Q: The target is a putative transposase from Escherichia coli.

Target sequence: MSEKVNKTSLIHDAAFRKTLKDPAAARDFLEQVLTPYQKSRCNLDTIELEPTTFVAESLRQSACDVLLSMKTNDGKDGYIYTLIEHQSSPDKFIPLRMMRYILAVMEQHIEEHKCAPVVIPVLFIMVQSGHIRIR

Starting binder: MEEEELEELRRQLKEFIREALRYAREEAAKPQDRENGMIPGFNVVILDADGEPLLQVFILFEDGKPAGVEVDAESEEAAEAKEKLERFLERL

Predicted starting complex, target first:
């Protein structure tokens, strides 16, 4: 009946990413984790899933990402850029890489819409604690 | 969460925060043609294996510059890590 923790961890990671790719589930989850300041600027009821093909090449070496669009409460276009990393495979340069990806989102948006978007980066780090129990 | 895993997590968070602040300061030193105000902050959320939040770190930017970090603990296991991170942040 029991499966190995490393296999279970991969299943949980995939389920979490699937949650973020569903706009209703992503909204509920982000409501829980964004600060009051961020929520005061963001209309989370307008979340939609966006493609990330324009940054996919730079992301193939690391964890998956999910790009969500939304409107700010003052009517501007916005994005929530999420990246999921596991504690067991840390990349200490991930903040710099995330900023590069965020710049790519901003530049794409400005080129298409001629206005600056708001971008909210979110890094999720999943802790792997179950392997200790199995041993 | 095991104490060893918690200590490693704290170390990873400190390194991540240090690099994010260094990057924010470097970007603030550049000519500010288009990005001022577009990134209000940067979130790091620590999740257990089931995807439930354990610790949240928000790095606040004001006028394109780092302005502070807020830490919110979601469990007693994370409360000690929060205190250590807050002391670390006071030294930045």
């Amino acid at each position: 009946m029991s499966e190995k923790v490393n296999k279970t961890s991969l299943i949980h990671d995939a389920a979490f990413r699937k949650t973020l790719k569903d706009p209703a589930a992503a909204r509920d989850f982000l409501e829980q984790v964004l600060t009051p300041y961020q929520k005061s600027r963001c209309n989370l009821d307008t979340i939609e899933l966006e493609p990330t093909t324009f940054v996919a090449e730079s992301l193939r070496q690391s964890a998956c990402d999910v790009l969500l669009s939304m409107k700010t409460n003052d009517g501007k276009d916005g994005y929530i850029y999420t990246l999921i990393e596991h504690q067991s495979s840390p990349d200490k340069f991930i903040p710099l890489r995330m900023m590069r990806y965020i710049l790519a989102v901003m530049e794409q948006h400005i080129e298409e819409h001629k206005c600056a978007p708001v971008v909210i980066p979110v890094l999720f780090i999943m802790v792997q604690s179950g392997h200790i129990r199995i041993r | 969460m095991e104490e060893e895993e918690l200590e490693e997590l704290r170390r990873q968070l400190k390194e991540f925060i240090r690099e994010a602040l260094r990057y924010a300061r470097e970007e603030a030193a550049k000519p500010q043609d288009r990005e001022n105000g577009m990134i209000p902050g940067f979130n790091v959320v620590i999740l257990d294996a089931d995807g439930e939040p354990l610790l949240q770190v928000f790095i606040l930017f004001e006028d394109g510059k780092p302005a502070g970090v807020e830490v919110d603990a979601e469990s007693e296991e994370a409360a000690e890590a929060k205190e250590k991170l807050e002391r670390f942040l006071e030294r930045l």

A: All structures and binding effects discussed here are computed, not measured.

Q: The first trial changes the binder's arginine 22 to glutamate. Is this variant predicted to bind more strongly?

A: No, it appears to bind more weakly. Neither residue at this first-helix position keeps steady contact with the target, and binder Ala49 even gains a backbone hydrogen bond to target Val127. The contacts do not explain the loss.

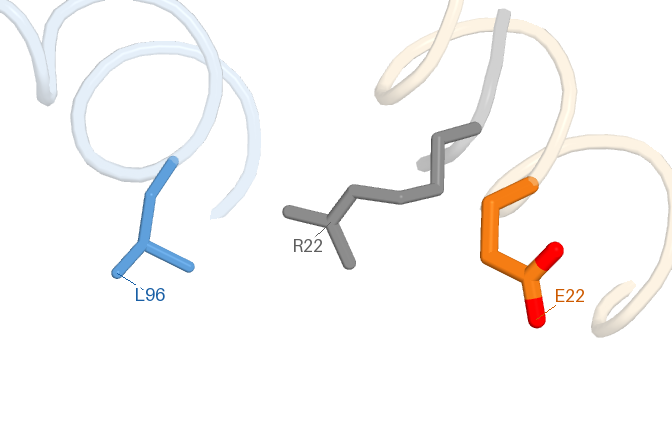
Arginine 22 to glutamate near target Leu96, with the old side chain gray, the new one orange and target residues blue. Dashes in these pictures mark polar contacts in a single prediction; the discussion ignores those that don't recur across predictions.

Q: With glutamate 5 to serine and glycine 41 to phenylalanine, is less affinity predicted than for the current lead, the starting design?

A: Yes, it retains less. Ser5 adds a hydrogen bond to target Gln87 but leaves Ser129. In the binder's loop, Phe41 rests against target Tyr37 and Gln38, while neighboring Met38 loses its backbone bond to target Val119, and Ile39 leaves target Ile102 and Met106. Replacing flexible glycine may distort this loop.

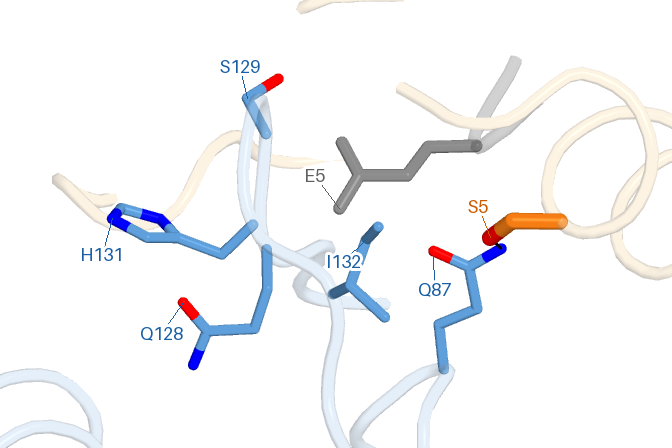
Glutamate 5 to serine, with target Gln87 and Ser129.

Q: Are valine 44 to glutamine and leucine 47 to phenylalanine predicted to harm or help the complex?

A: They harm it greatly, and no reliable binding arrangement emerges. Both sit in the binder's first strand, which pairs with a target strand. Val44 normally contacts target Leu123 and Ile125, and Leu47 meets target Phe16, Phe124 and Met126. A polar amide or a larger ring could each disrupt this hydrophobic fit.

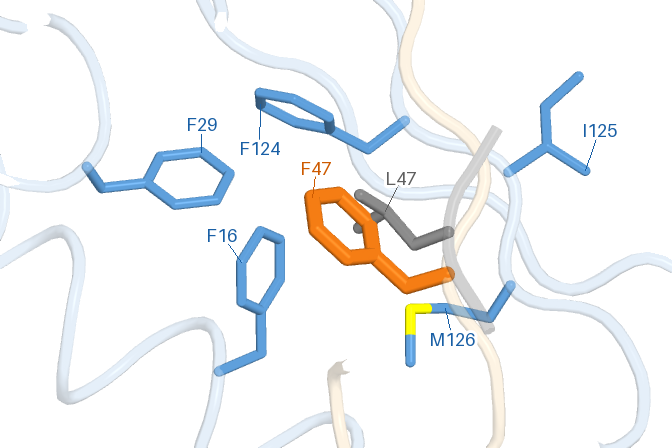
Leucine 47 to phenylalanine, with target Phe16, Phe124 and Met126.

Q: Do proline 40 to glutamine and phenylalanine 42 to threonine strengthen predicted binding?

A: No, they weaken it. Binder Gln40 trades contact with target Val118 and Ile120 for a hydrogen bond to Tyr37. Binder Thr42 bonds to the backbone of target Pro121 but no longer reaches Met98. The new polar bonds probably fail to repay the lost hydrophobic contact.

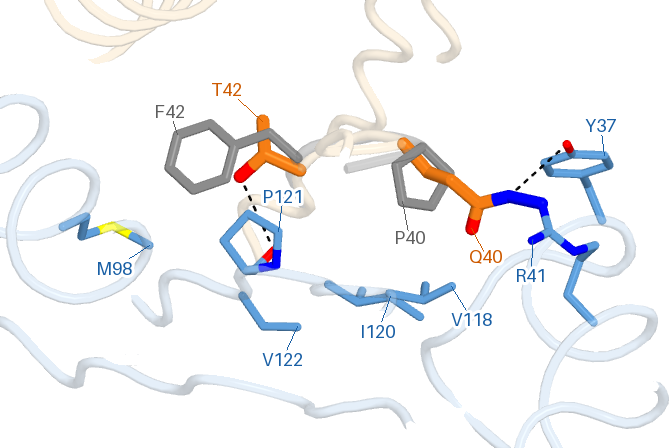
Proline 40 to glutamine and phenylalanine 42 to threonine, with target Tyr37, Met98, Val118, Ile120 and Pro121.

Q: Do glutamine 12 to asparagine and proline 40 to isoleucine leave less predicted affinity?

A: No, the variant holds far more and becomes the current lead. Binder Ile40 keeps target Val118 and Ile120, adds Arg41, and forms a backbone hydrogen bond with Val119. Unlike proline, isoleucine has a backbone NH to donate. In the binder's helix, Asn12 loses glutamine's bond to target Gln87. The contacts point to Ile40, though neither mutation is tested alone.

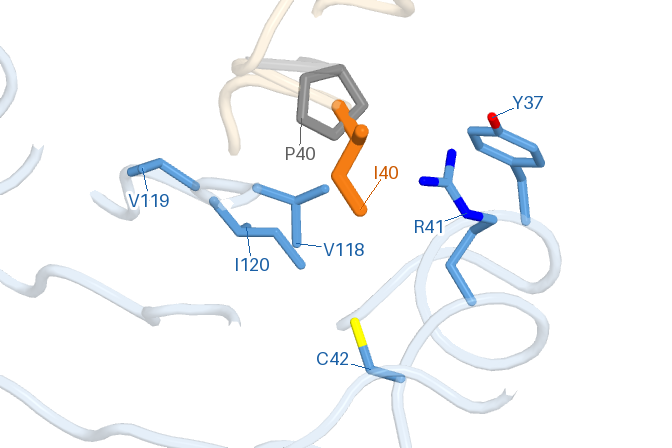
Proline 40 to isoleucine, with target Arg41, Val118, Val119 and Ile120.

Q: Are glutamate 5 to aspartate and leucine 47 to tyrosine harmful or helpful in the model?

A: Very harmful, leaving the binder without a dependable placement. Binder Glu5 normally touches target Gln87, while Leu47 lies against target Phe16, Phe124 and Met126. This second failure with an aromatic at 47 suggests limited room, although both trials include another mutation.

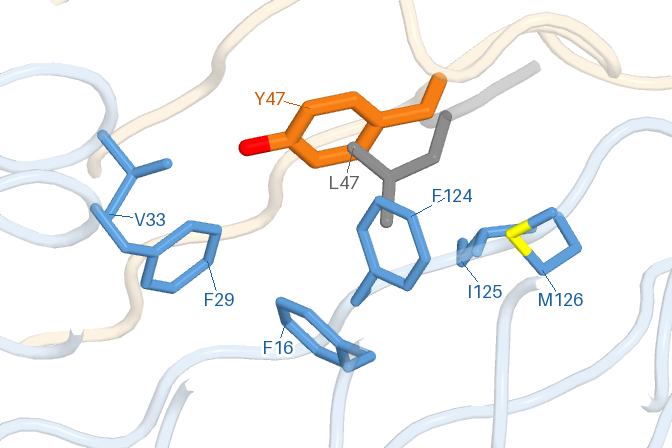
Leucine 47 to tyrosine, with target Phe16, Phe124 and Met126.

Q: Is the isoleucine 46 to valine variant predicted to bind more strongly?

A: Yes, it appears to, and it becomes the current lead. Binder Ile46 leans on target Ile125, whereas the shorter valine only grazes Ile125 and Val127. Both are branched residues suited to a strand. A smaller one may let the paired strands settle better, but the contacts give no clear reason.

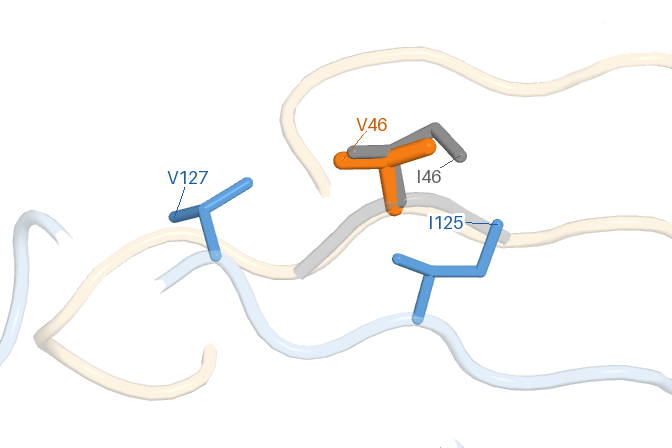
Isoleucine 46 to valine, with target Ile125 and Val127.

Q: Does predicted affinity fall with leucine 9 to glutamine and leucine 47 to isoleucine?

A: Yes, it falls. Binder Gln9 stays against target Gln87 and adds a hydrogen bond. Ile47 preserves leucine's contacts and strand pairing, and also reaches target Met126. With contacts gained, the decline has no evident cause at the interface.

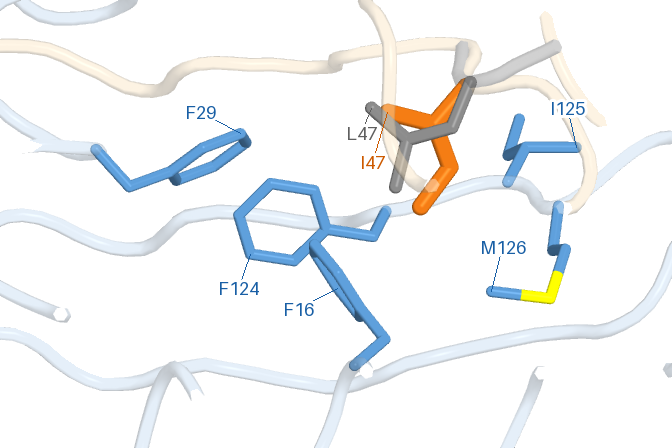
Leucine 47 to isoleucine, with target Phe16, Phe124 and Met126.

Q: Are asparagine 12 to arginine and phenylalanine 16 to asparagine expected to hurt or help?

A: They hurt badly. From the first helix, the binder's Phe16 covers target Ile94, Pro95, Met98 and Leu123. Asn16 only brushes the target, as does Arg12. Losing the aromatic ring on this hydrophobic patch is the likelier cause.

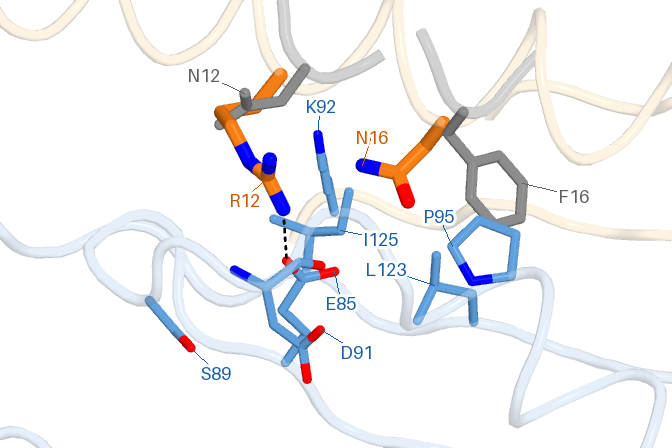
Phenylalanine 16 to asparagine and asparagine 12 to arginine, with target Glu85, Asp91, Pro95 and Leu123.

Q: Is binding predicted to be stronger with glutamate 35 to leucine and valine 45 to tyrosine?

A: No, it appears far weaker. Binder loop position 35 has little target contact either way. Tyr45 keeps valine's contacts with target Val33 and Phe124, adds Val122 and bonds to the Val33 backbone. However, binder Val44 loses target Ile125, and Leu47 loses target Phe16. The ring may push its strand neighbors out of place.

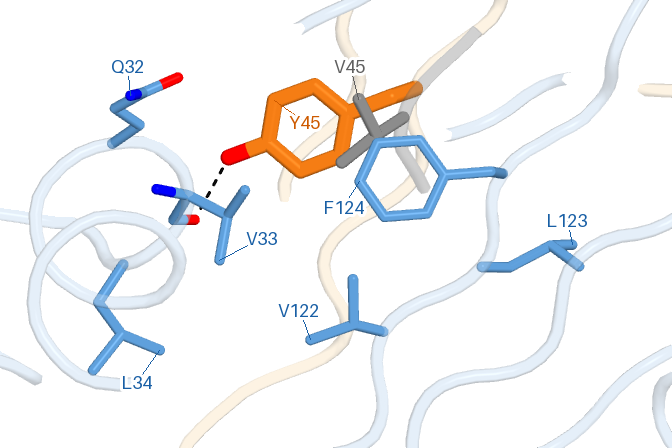
Valine 45 to tyrosine, with target Val33, Val122 and Phe124.

Q: Does the glutamine 56 to lysine variant retain less predicted affinity than the current lead?

A: No, it retains about the same, so the lead keeps glutamine. In the binder's second strand, both residues touch target Val33. Lysine adds a hydrogen bond to the backbone of target Gln32, perhaps worth little where water competes for it.

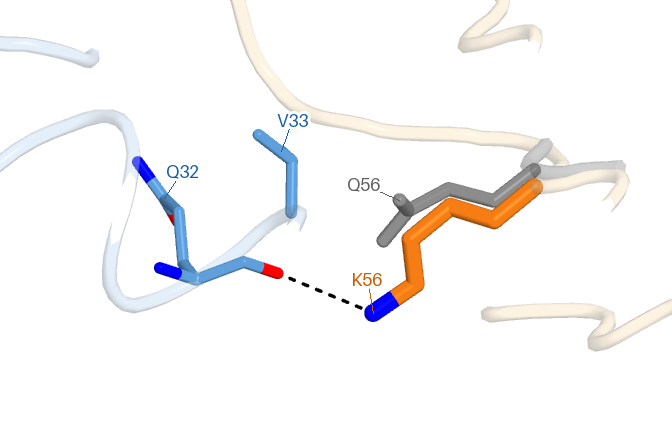
Glutamine 56 to lysine, with target Gln32 and Val33.

Q: Is valine 45 to tyrosine with alanine 49 to leucine predicted to be harmful or helpful?

A: Harmful. Binder Tyr45 makes the same contacts as before, and loop residue Leu49 gains target Val127 and Gln128. Yet binder Tyr23 loses target Pro95 and Leu96, and Phe42 shifts from target Met98 to Met99. Both Tyr45 variants shed contacts elsewhere, suggesting that valine fits better.

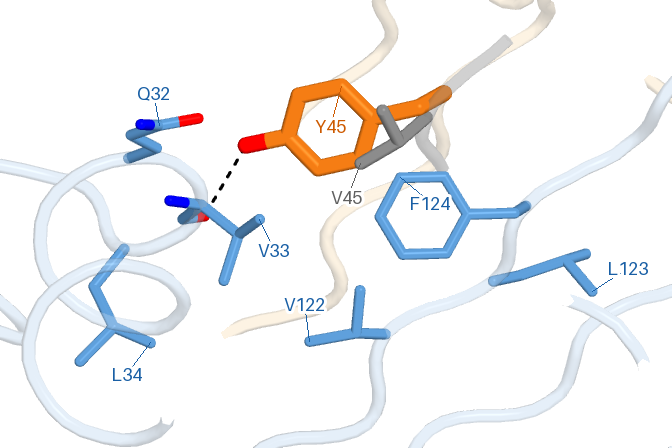
Valine 45 to tyrosine, with target Val33, Leu34, Val122 and Phe124.

Q: Should asparagine 43 to leucine bind more strongly, according to the predictions?

A: No, it appears to bind more weakly. Binder Asn43 hydrogen-bonds to target Gln38 and the backbone of Val33. Leucine preserves the strand pairing and reaches target Leu34, but its side chain can form neither bond. Binder Ile40 also loses its bond to Gln38. This spot seems to need a polar partner.

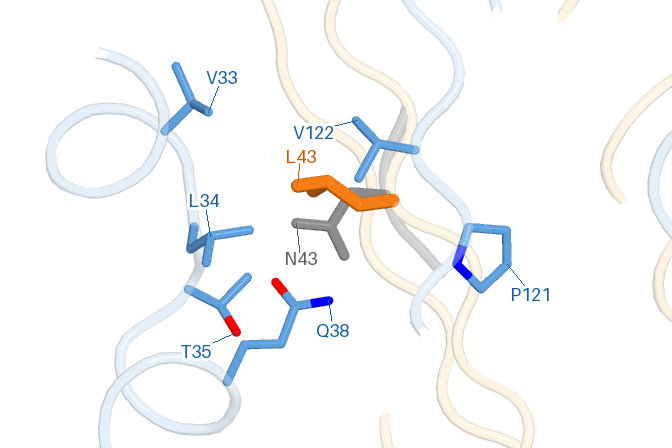
Asparagine 43 to leucine, with target Val33, Leu34 and Gln38.

Q: Is less affinity expected with glutamate 19 to tyrosine and asparagine 43 to methionine?

A: Yes, far less. Binder Tyr19 touches target Pro95 just as glutamate does. Met43, like leucine, gives up asparagine's side-chain bonds, and the binder's loop also loses backbone bonds to target Pro117, Val119 and Gln38. This fits a role for Asn43 in steadying the loop, though Tyr19 may contribute.

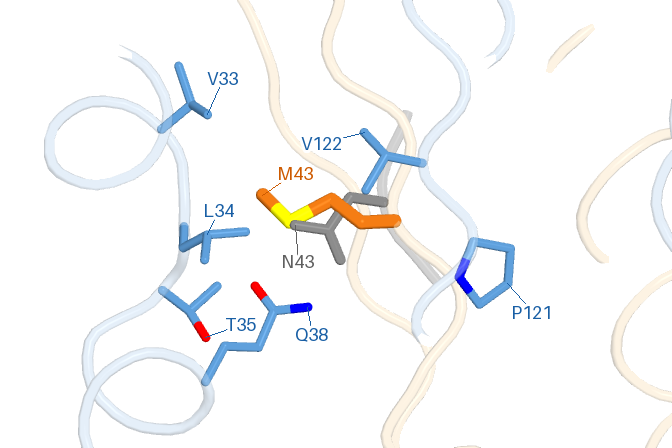
Asparagine 43 to methionine, with target Val33, Leu34 and Gln38.

Q: Do glutamate 19 to proline and tyrosine 23 to methionine harm or help the modelled complex?

A: They harm it. Binder Pro19 still meets target Pro95, but Met23 exchanges tyrosine's contacts with Pro95 and Leu96 for Met99. Binder Phe16 and Phe42 lose target Ile94 and Met98, respectively. Proline may bend the helix, and methionine may cover the patch less well.

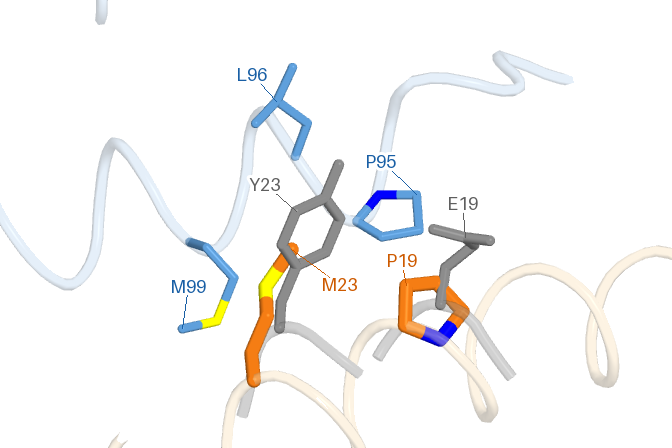
Tyrosine 23 to methionine and glutamate 19 to proline, with target Pro95, Leu96 and Met99.

Q: Do glycine 41 to valine and phenylalanine 58 to isoleucine give stronger predicted binding?

A: No, much weaker. Binder Ile58 keeps target Thr35, and Val41, like glycine, makes only glancing contact. But the binder shifts position, and its Met38 loses backbone bonds to target Pro117 and Val119. Both substitutions at 41 accompany a loosened loop, hinting that it needs glycine's flexibility.

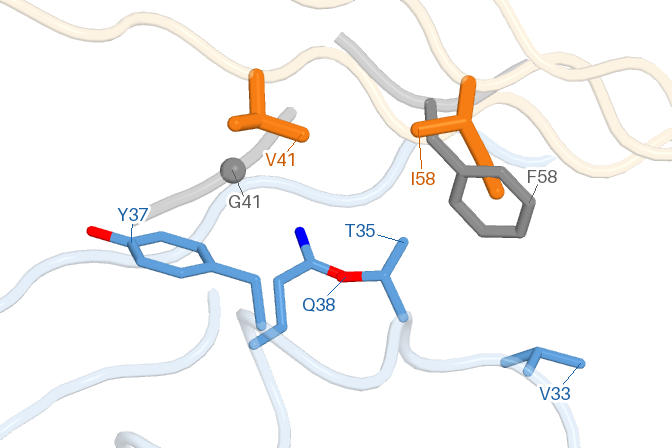
Glycine 41 to valine and phenylalanine 58 to isoleucine, with target Thr35, Tyr37 and Gln38.

Q: Do glutamate 2 to serine and aspartate 72 to glutamate lower predicted affinity?

A: No, the variant holds more and becomes the current lead. Binder Glu2 only skims target Arg133, and serine has no lasting contact. Position 72, in the third strand, has none with either residue. The interface offers no explanation for the gain.

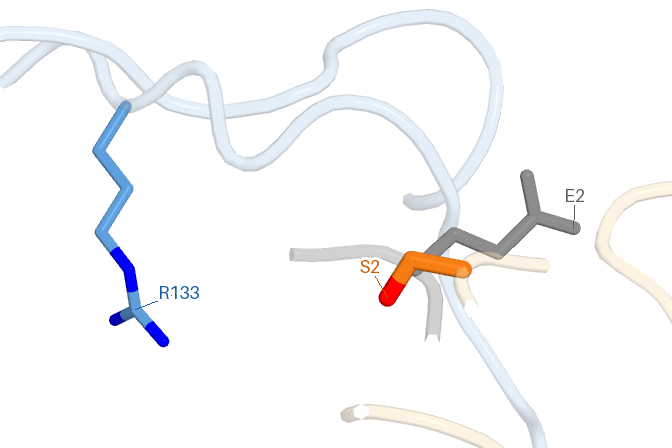
Glutamate 2 to serine, with target Arg133.

Q: Which design is best overall?

A: This last one, predicted to bind far better than the start, with a confidently modelled interface. It carries glutamate 2 to serine, glutamine 12 to asparagine, proline 40 to isoleucine, isoleucine 46 to valine and aspartate 72 to glutamate.

Final binder: MSEEELEELRRNLKEFIREALRYAREEAAKPQDRENGMIIGFNVVVLDADGEPLLQVFILFEDGKPAGVEVEAESEEAAEAKEKLERFLERL

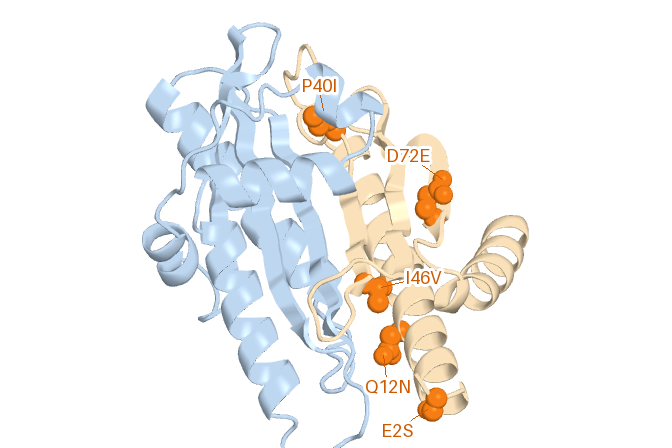
The final complex, with the target pale blue, the binder pale orange and side chains that differ from the start as orange spheres.

Q: What does this target want from a binder?

A: The predictions favor a loop and strand that pair with the target's backbone from Val119 to Val127. On the binder, they favor hydrophobic isoleucine at 40, flexible glycine at 41, phenylalanine at 42, and asparagine at 43 to hydrogen-bond with target Gln38. Compact valines at 44 to 46 and leucine at 47 complete the strand. Aromatic Phe16 and Tyr23 on the binder's helix cover the patch around target Pro95.

They disfavor aromatics at 45 and 47, nonpolar replacements at 43, substitutions at 41, proline within the helix, and polar residues at 16, 40, 42 and 44. Most of these lessons come from paired mutations and remain tentative. Extra contacts often fail to improve predicted binding, especially when the loop's backbone bonds are lost.